Substitutions in a nanobody directed at a carbon storage regulator

The target is the carbon storage regulator of Alphaproteobacteria, possibly one domain of it: MALILGVKIGDVVDVAERWVAVLSIDTRESATLIGSGGQKITVSSDQMTQVAPDVWIGLGPDAATSRLRLVFDAPRHIPITRRHD

The starting binder is a nanobody (VHH) of 118 residues: EVQLVESGGGLVQPGGSLRLSCTASGMTFTILSMGWYRQAPGNQRELAATILSGGTTLYADSVKGRFTISRDKNTVYLQMNSLKPEDTAVYYCHLIARIPSGAVLEYWGQGTQVTVSS

The predicted pose of the binder on its target:
Amino acid sequence: MALILGVKIGDVVDVAERWVAVLSIDTRESATLIGSGGQKITVSSDQMTQVAPDVWIGLGPDAATSRLRLVFDAPRHIPITRRHD
Amino acid sequence: EVQLVESGGGLVQPGGSLRLSCTASGMTFTILSMGWYRQAPGNQRELAATILSGGTTLYADSVKGRFTISRDKNTVYLQMNSLKPEDTAVYYCHLIARIPSGAVLEYWGQGTQVTVSS
Repeated sequence: MALILGVKIGDVVDVAERWVAVLSIDTRESATLIGSGGQKITVSSDQMTQVAPDVWIGLGPDAATSRLRLVFDAPRHIPITRRHD
Repeated sequence: EVQLVESGGGLVQPGGSLRLSCTASGMTFTILSMGWYRQAPGNQRELAATILSGGTTLYADSVKGRFTISRDKNTVYLQMNSLKPEDTAVYYCHLIARIPSGAVLEYWGQGTQVTVSS
């Protein structure tokens, strides 16, 4: 199932017991994240990248200078939420 | 070229404290995240703590409440309190940075040994 979350640089998205954090918007079609396992993750609008078992992430169209949309492809039972303090 | 210089490791008794530091220097760059990974013998390297350019701090669950990461300009510090034998590892400084070409690159330190033993 696809889930779209609006995020900004510095936001953290929890993916079950893992997380990804938004580091930068690199182009209109790519962004850089860091994962809870410590990995640098490049997300793009033209392909999906795996970030956890059964969880894939992509970049929605029209990324702006400070905002972007993340597209998650994951089973419905996997909780995916933008972290709030 | 960016270089990372680490310091502050050593041998300490359980319950003790150590403070690691790492300074990034060389060419002009923008820090996106800077932090510490650790690797114990026989294990994969894992994140211990990182601080993002906007100030957000992120920790492994195993160190929350005991470790505190902070940054002053191009230097990152890891204050490690209430150390346990399980914290024994080589600690590597890790930098994700944007360089003037626009590329986003990773840099690693050479590692500093932390040993927690009676």

The site lies mainly on the target's strands and includes a loop around Gly37. Binder Leu32 and Ser33 in CDR1, Leu52 in CDR2 and Ile96 in CDR3 gather around target Leu23, with Ile96 also reaching Ile34 and Lys40. Binder Leu58 covers target Val12 and Trp19, and framework Leu47 joins it at Trp19. Among the polar contacts, binder Tyr37 hydrogen-bonds to the backbone of target Gly38, binder Arg98 engages target Ser24 and Asp26, and the backbone of binder Val104 bonds to target Lys40.

All structures and binding effects described here are computed predictions, not measurements. Residues are numbered sequentially along each chain, without an antibody numbering scheme. Each design is made from, and compared with, the best one so far, called the parent.

Design 1. E106D appears, in the prediction, to have no effect on binding. Binder Glu106 in CDR3 only grazes target Lys40, whereas the shorter Asp forms a salt bridge with it. Meanwhile, binder Ser33 loses contact with target Leu23, and binder Val104 with target Thr32. These losses may offset the new charge pair, or the pair may simply be worth little. The parent is retained.

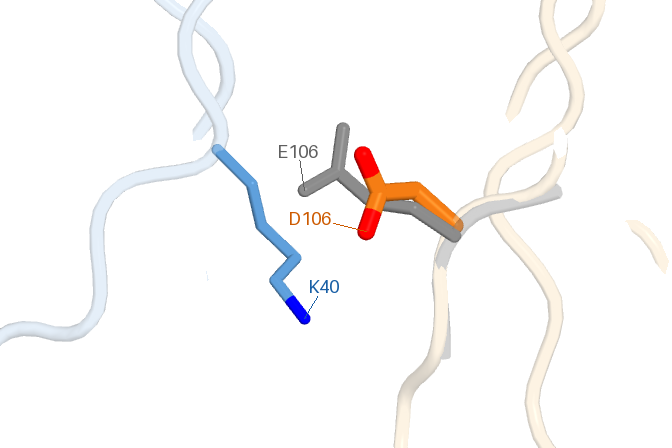
E106D near target Lys40, with the old side chain in gray, the new one in orange and the target in blue. Each close-up shows one of several predicted models, with close polar atoms joined by dashes; the description keeps to bonds found in a majority of the models.

Design 2. P100A seems not to matter for predicted binding. Neither Pro nor Ala at this CDR3 position makes steady contact with the target, although binder Leu47 gains a contact with target Gly38. The loop apparently does not need the rigidity of proline here. The parent is unchanged.

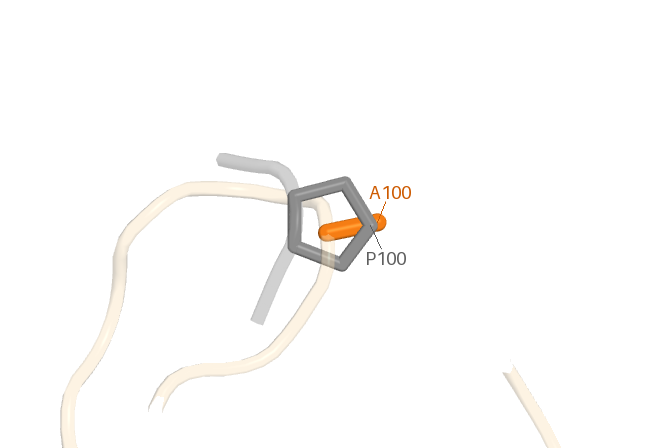
P100A, with no target residue close enough to be drawn.

Design 3. L52K, L58F, L105S and E106L together are predicted to bind far worse than the parent, and the variant cannot be placed reliably on the target. In the parent, binder Leu52 lies against target Leu23, and Leu58 against Val12 and Trp19, while positions 105 and 106 merely brush Lys40. Charge or extra bulk at the hydrophobic CDR2 contacts is a plausible cause, but no substitution is isolated. The set is discarded.

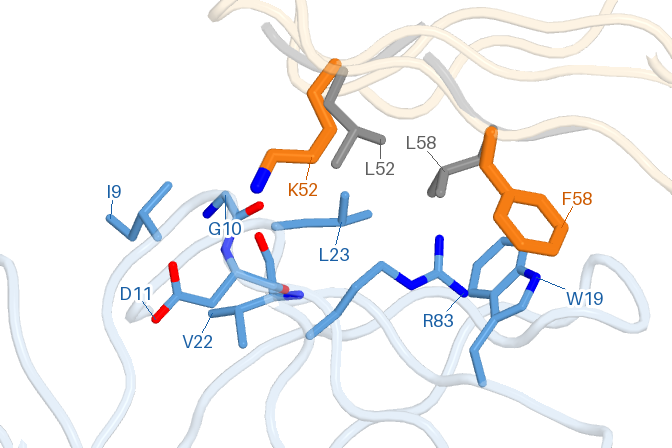
L52K and L58F laid onto the parent's pose, among target residues including Gly10, Trp19 and Leu23.

Design 4. L32P, L58D, R98K and L105V, according to the model, greatly impair recognition of the target, leaving no dependable binding position. Asp58 would bring a carboxylate to target Val12 and Trp19. Pro32 could distort CDR1 beside target Leu23 and Ser24, and Lys98 lacks the guanidinium group with which Arg can engage both Ser24 and Asp26. Any of these might contribute, and none is kept.

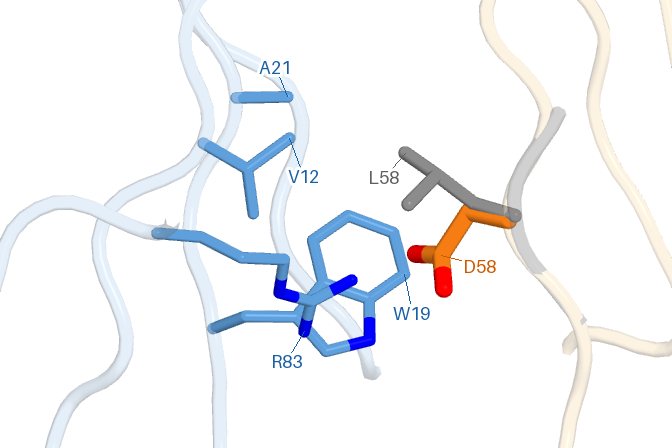
L58D laid onto the parent's pose, near target Val12, Trp19, Ala21 and Arg83.

Design 5. L58R gives a predicted affinity far lower than the parent's. Here a single substitution is enough to leave the complex without a credible arrangement. Binder Leu58 fits against the nonpolar side chains of target Val12 and Trp19, where a long, charged Arg is probably hard to accommodate. Changes at this position could therefore have contributed to designs 3 and 4 as well. Leu58 stays.

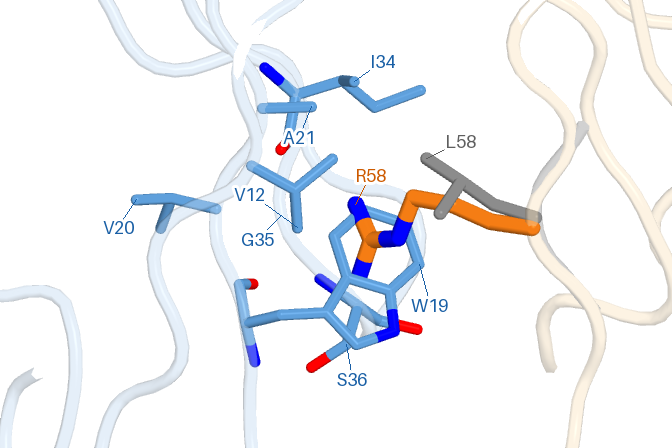
L58R laid onto the parent's pose, near target Val12, Trp19, Ala21 and Ile34.

Design 6. G54N yields a variant predicted to associate with the target more readily than the parent. Binder Gly54 in CDR2 has no steady contact, while Asn lightly touches target Ile9 and Gly10. Binder Val104 loses its contact with target Thr32. Such small changes do not clearly explain the gain, though Asn may help settle CDR2 at the edge of the site. This design becomes the parent.

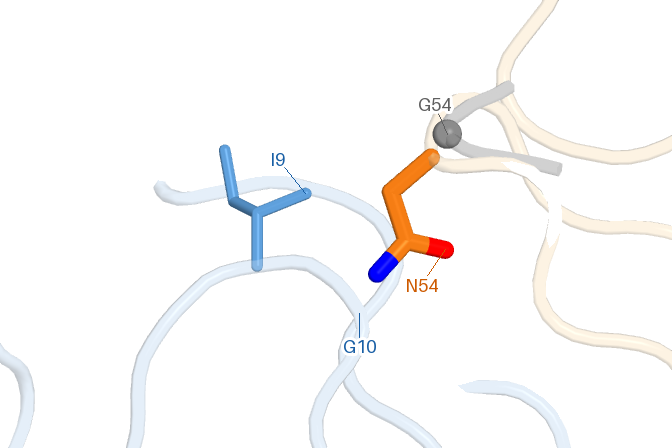
G54N beside target Ile9 and Gly10.

Design 7. T56R appears to improve modelled binding. Binder Thr56 in CDR2 only just reaches target Gly10 and Val12. Arg hydrogen-bonds to the Gly10 backbone, rests against Val12 and forms a salt bridge with target Asp85. Its hydrocarbon stem and charged tip thus both find partners, which seemingly outweighs the nearby positive charge of target Arg83. The new parent carries G54N and T56R.

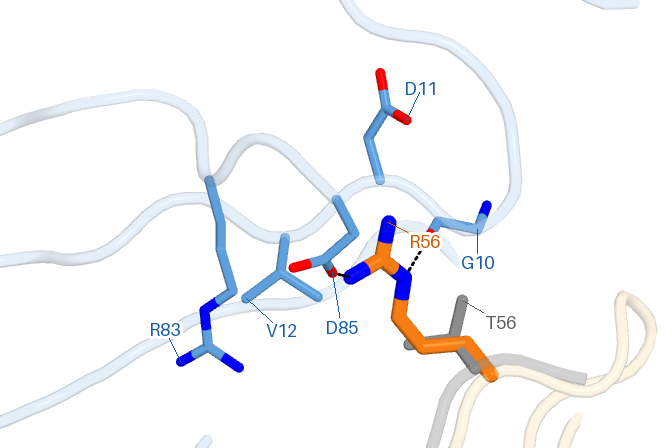
T56R among target Gly10, Asp11, Val12, Arg83 and Asp85.

Design 8. S33A seems to make no difference to predicted binding. Ser and Ala at this CDR1 position both sit against target Leu23. The hydroxyl is apparently dispensable, as would be expected of a residue facing a hydrocarbon side chain. The parent keeps Ser33.

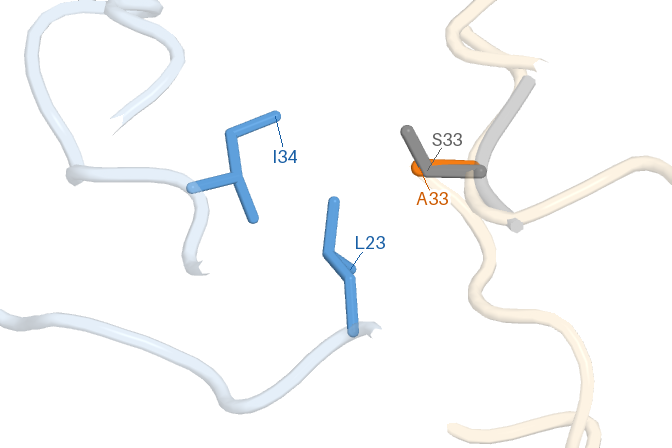
S33A beside target Leu23 and Ile34.

Design 9. R98Y is expected to bind worse than the parent. Binder Arg98 makes a hydrogen bond to target Ser24 and a salt bridge with Asp26, whereas Tyr holds no steady contact. Binder Val104 regains target Thr32, but this does not compensate. The result suggests that this polar patch favors a long, positively charged partner, and Arg98 is retained.

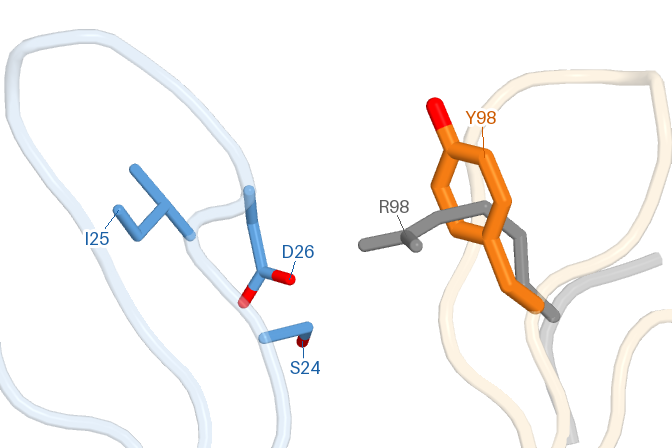
R98Y near target Ser24, Ile25 and Asp26.

Design 10. L32F, S33D, H94F and V104I severely impair recognition in the model, which finds no convincing placement for the binder. Asp33 would put a charge against target Leu23, and Phe32 adds bulk beside Ser24. Phe94 removes a polar side chain near target Gly38, while Ile104 enlarges a residue whose backbone bonds to Lys40. Their separate effects cannot be read from this design, and the parent stands.

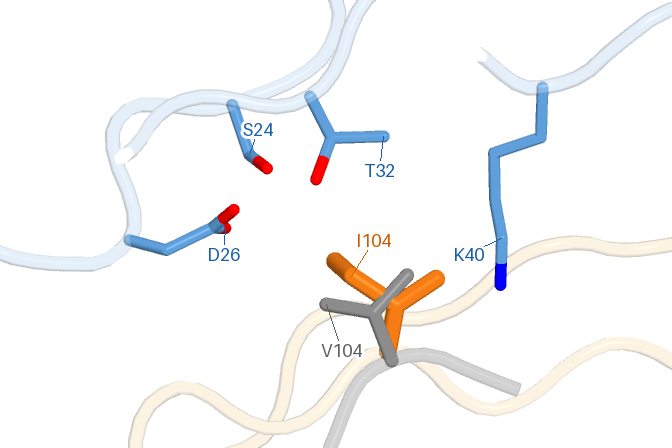
V104I near target Ser24, Asp26, Thr32 and Lys40.

Design 11. L32I, N54L, R56K and E106L give a much lower predicted affinity than the parent has. Binder Lys56 keeps the hydrogen bond to target Gly10 but lacks the contacts of Arg with Val12 and Asp85. Ile32 shifts from target Ser24 to Leu23, Leu54 leans on Ile9, and Leu106 makes only slight contact with Gly38 and Lys40. Binder Tyr37 also moves its hydrogen bond from target Gly38 to Gly35, binder His94 bonds to Gly38, and binder Ile96 loses Lys40. Losing the Arg56 contacts may matter, but it is one change among several. All are dropped.

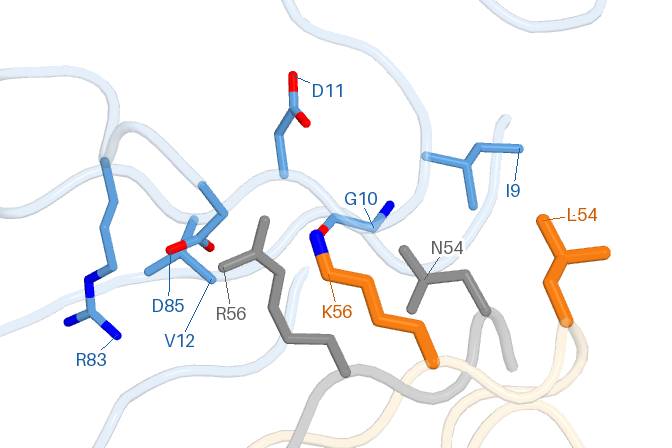
R56K and N54L near target Ile9, Gly10, Val12, Arg83 and Asp85.

Design 12. L32F is predicted to associate with the target far less readily than the parent. Like Leu, Phe touches target Ser24, but contacts elsewhere disappear: binder Ser33 with target Leu23, Arg98's hydrogen bond to Ser24, and Glu106 with Lys40. The larger ring probably disturbs the seating of CDR1 and CDR3, so a residue can keep its own contact while costing its neighbors theirs. Leu32 stays.

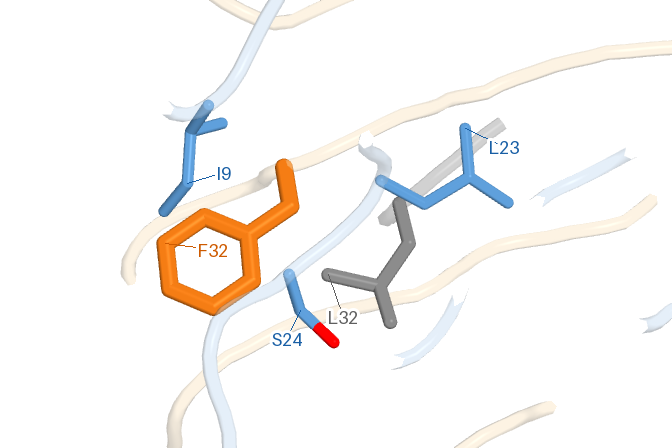
L32F near target Ile9, Leu23 and Ser24.

Design 13. R56E appears to impair modelled binding severely. Binder Glu56 only skims target Gly10, giving up the backbone hydrogen bond, the Val12 contact and the salt bridge to Asp85. Binder Tyr37 again switches its hydrogen bond from target Gly38 to Gly35. Although Glu might in principle pair with target Arg83, no such bridge forms. Together with design 7, this suggests that the position favors a hydrogen-bond donor able to reach Asp85. Arg56 is kept.

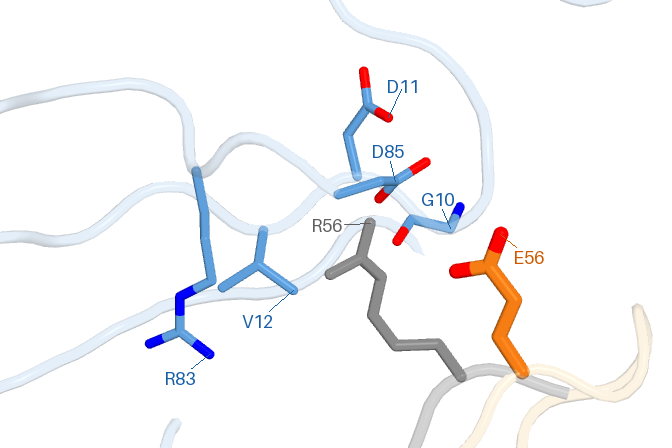
R56E among target Gly10, Asp11, Val12, Arg83 and Asp85.

Design 14. L32V, S53A, I96T and V104Y seem to hurt predicted binding greatly, and no trustworthy complex emerges. Binder Thr96 offers less hydrophobic surface to target Leu23 and Lys40, Val32 shortens the reach toward Ser24, and Tyr104 adds a large ring near Lys40. Ala53 alters a marginal contact with target Ile9. Poorer shape complementarity is a reasonable inference, though the responsible substitution is unknown. The parent remains.

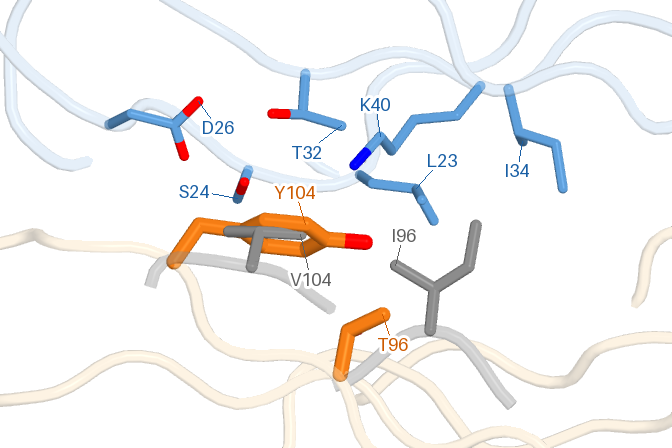
V104Y and I96T near target Leu23, Thr32, Ile34 and Lys40.

Design 15. T28D, S33A, P100A and E106D together are predicted to bind better than the parent. Binder positions 28 and 100 have no steady contact before or after, Ala33 keeps target Leu23, and Asp106 touches Lys40 more lightly than Glu did. The visible gains lie elsewhere: binder Tyr37 meets target Gly37, and binder His94 settles against Gly38 and hydrogen-bonds to its backbone. Three of these substitutions were neutral singly in earlier parents, but T28D has not been tested alone, so the gain belongs to the combination. All four are carried forward.

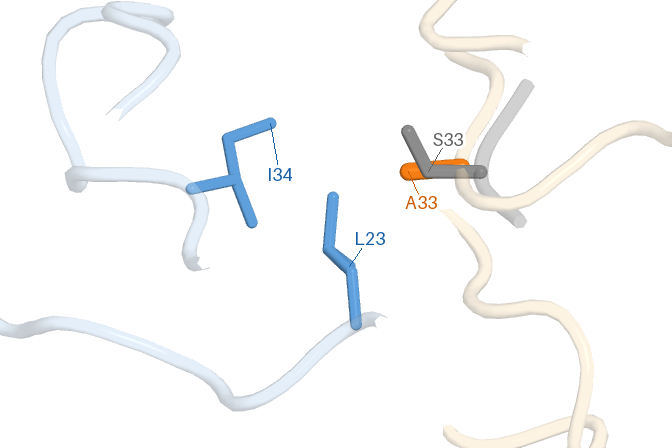
S33A in the combined variant, beside target Leu23 and Ile34.

Design 16. L52F greatly weakens recognition of the target, according to the model. In this parent binder Leu52 lies against target Gly10, whereas Phe contacts Ala21 and Leu23. Binder Ala33 loses Leu23, and Ile96 loses Lys40. Binder Arg56 trades Val12 for contact with Gly10 and a salt bridge to Asp11, and Asn54 bonds to the Ile9 backbone. Despite the new polar contacts, the ring probably crowds the cluster around Leu23. Leu52 is retained.

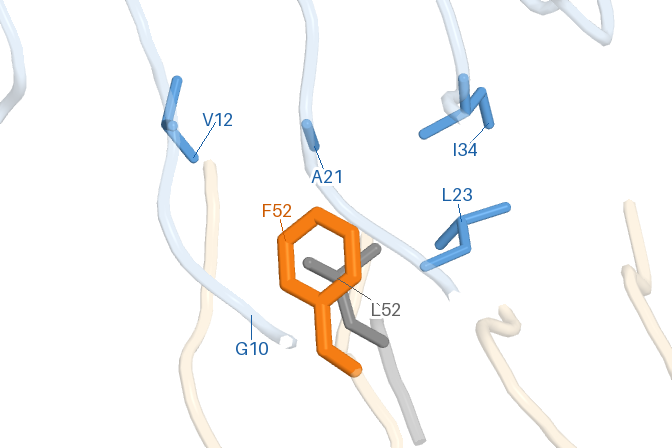
L52F among target Gly10, Val12, Ala21, Leu23 and Ile34.

Design 17. I96G gives a computed affinity far below the parent's. Binder Ile96 spans target Leu23, Ile34 and Lys40, while Gly makes no steady contact, probably leaving a hollow and loosening CDR3. The Ala33 contact with Leu23 disappears, as do Tyr37's contact with target Gly37 and His94's hydrogen bond to Gly38. A new salt bridge from binder Asp106 to Lys40 does not make up the loss. Ile96 stays.

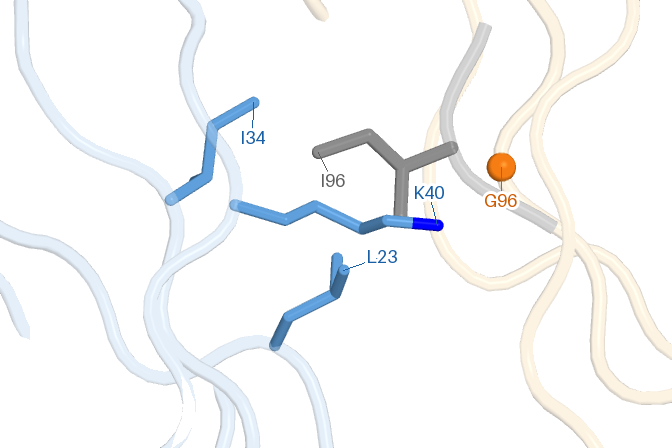
I96G facing target Leu23, Ile34 and Lys40.

Design 18. L58T, R98Q, V104I and L105T give a variant expected to associate much less readily than the parent. Binder Thr58 keeps target Trp19 but loses Val12, and Gln98 holds neither Ser24 nor Asp26. Ile104 and Thr105 preserve the contacts of their predecessors. Binder Asp106 again bridges to Lys40, while Ala33 loses Leu23 and His94 loses its bond to Gly38. Designs 5 and 9 make positions 58 and 98 the likeliest causes, although neither is isolated here. The set is discarded.

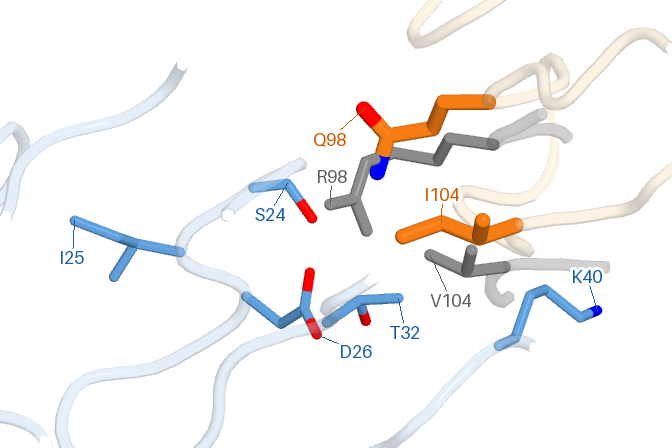
V104I and R98Q near target Ser24, Asp26, Thr32 and Lys40.

The best design overall is design 15, which carries T28D, S33A, G54N, T56R, P100A and E106D. It is predicted to bind far better than the starting nanobody, with moderate confidence in the modelled interface.

Its sequence is: EVQLVESGGGLVQPGGSLRLSCTASGMDFTILAMGWYRQAPGNQRELAATILSNGRTLYADSVKGRFTISRDKNTVYLQMNSLKPEDTAVYYCHLIARIASGAVLDYWGQGTQVTVSS

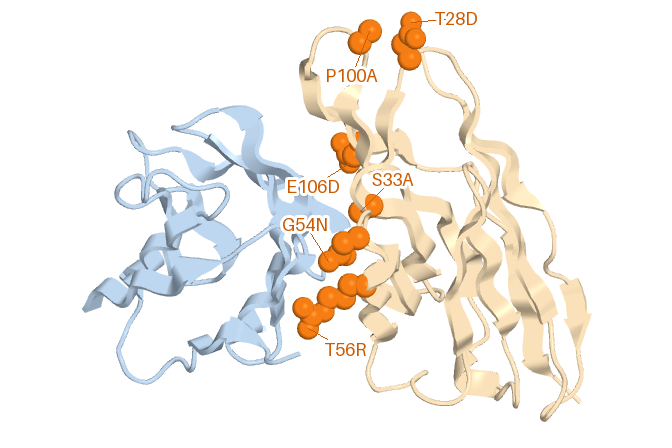
The final complex, with the target in pale blue, the binder in pale orange and the side chains that differ from the start as orange spheres.

For this target, the predictions favor a closely fitted hydrophobic center. Binder Ile96 covers target Leu23 and Ile34, supported by Leu32 and a small residue, Ala or Ser, at position 33. Binder Leu52 sits near target Gly10, and Leu58 covers Val12 and Trp19. Medium-sized aliphatic side chains suit these leucine and isoleucine positions. The changes to avoid are Phe at 32 or 52, Arg and probably other charged residues at 58, and removal of the side chain at 96.

Around this center, the predictions favor two binder arginines: Arg56 for target Gly10, Val12 and Asp85, and Arg98 for target Ser24 and Asp26. Glu at 56 and Tyr at 98 are disfavored, and Asn is preferred to Gly at 54. Binder Tyr37 and His94 hydrogen-bond to the backbone of target Gly38, and Leu47 adjoins Trp19, although none of these is varied alone. Position 100 accepts Pro or Ala, and position 106 Glu or Asp. A salt bridge from Asp106 to target Lys40 brings no evident predicted benefit, and does not compensate for losing the hydrophobic fit or the arginine contacts.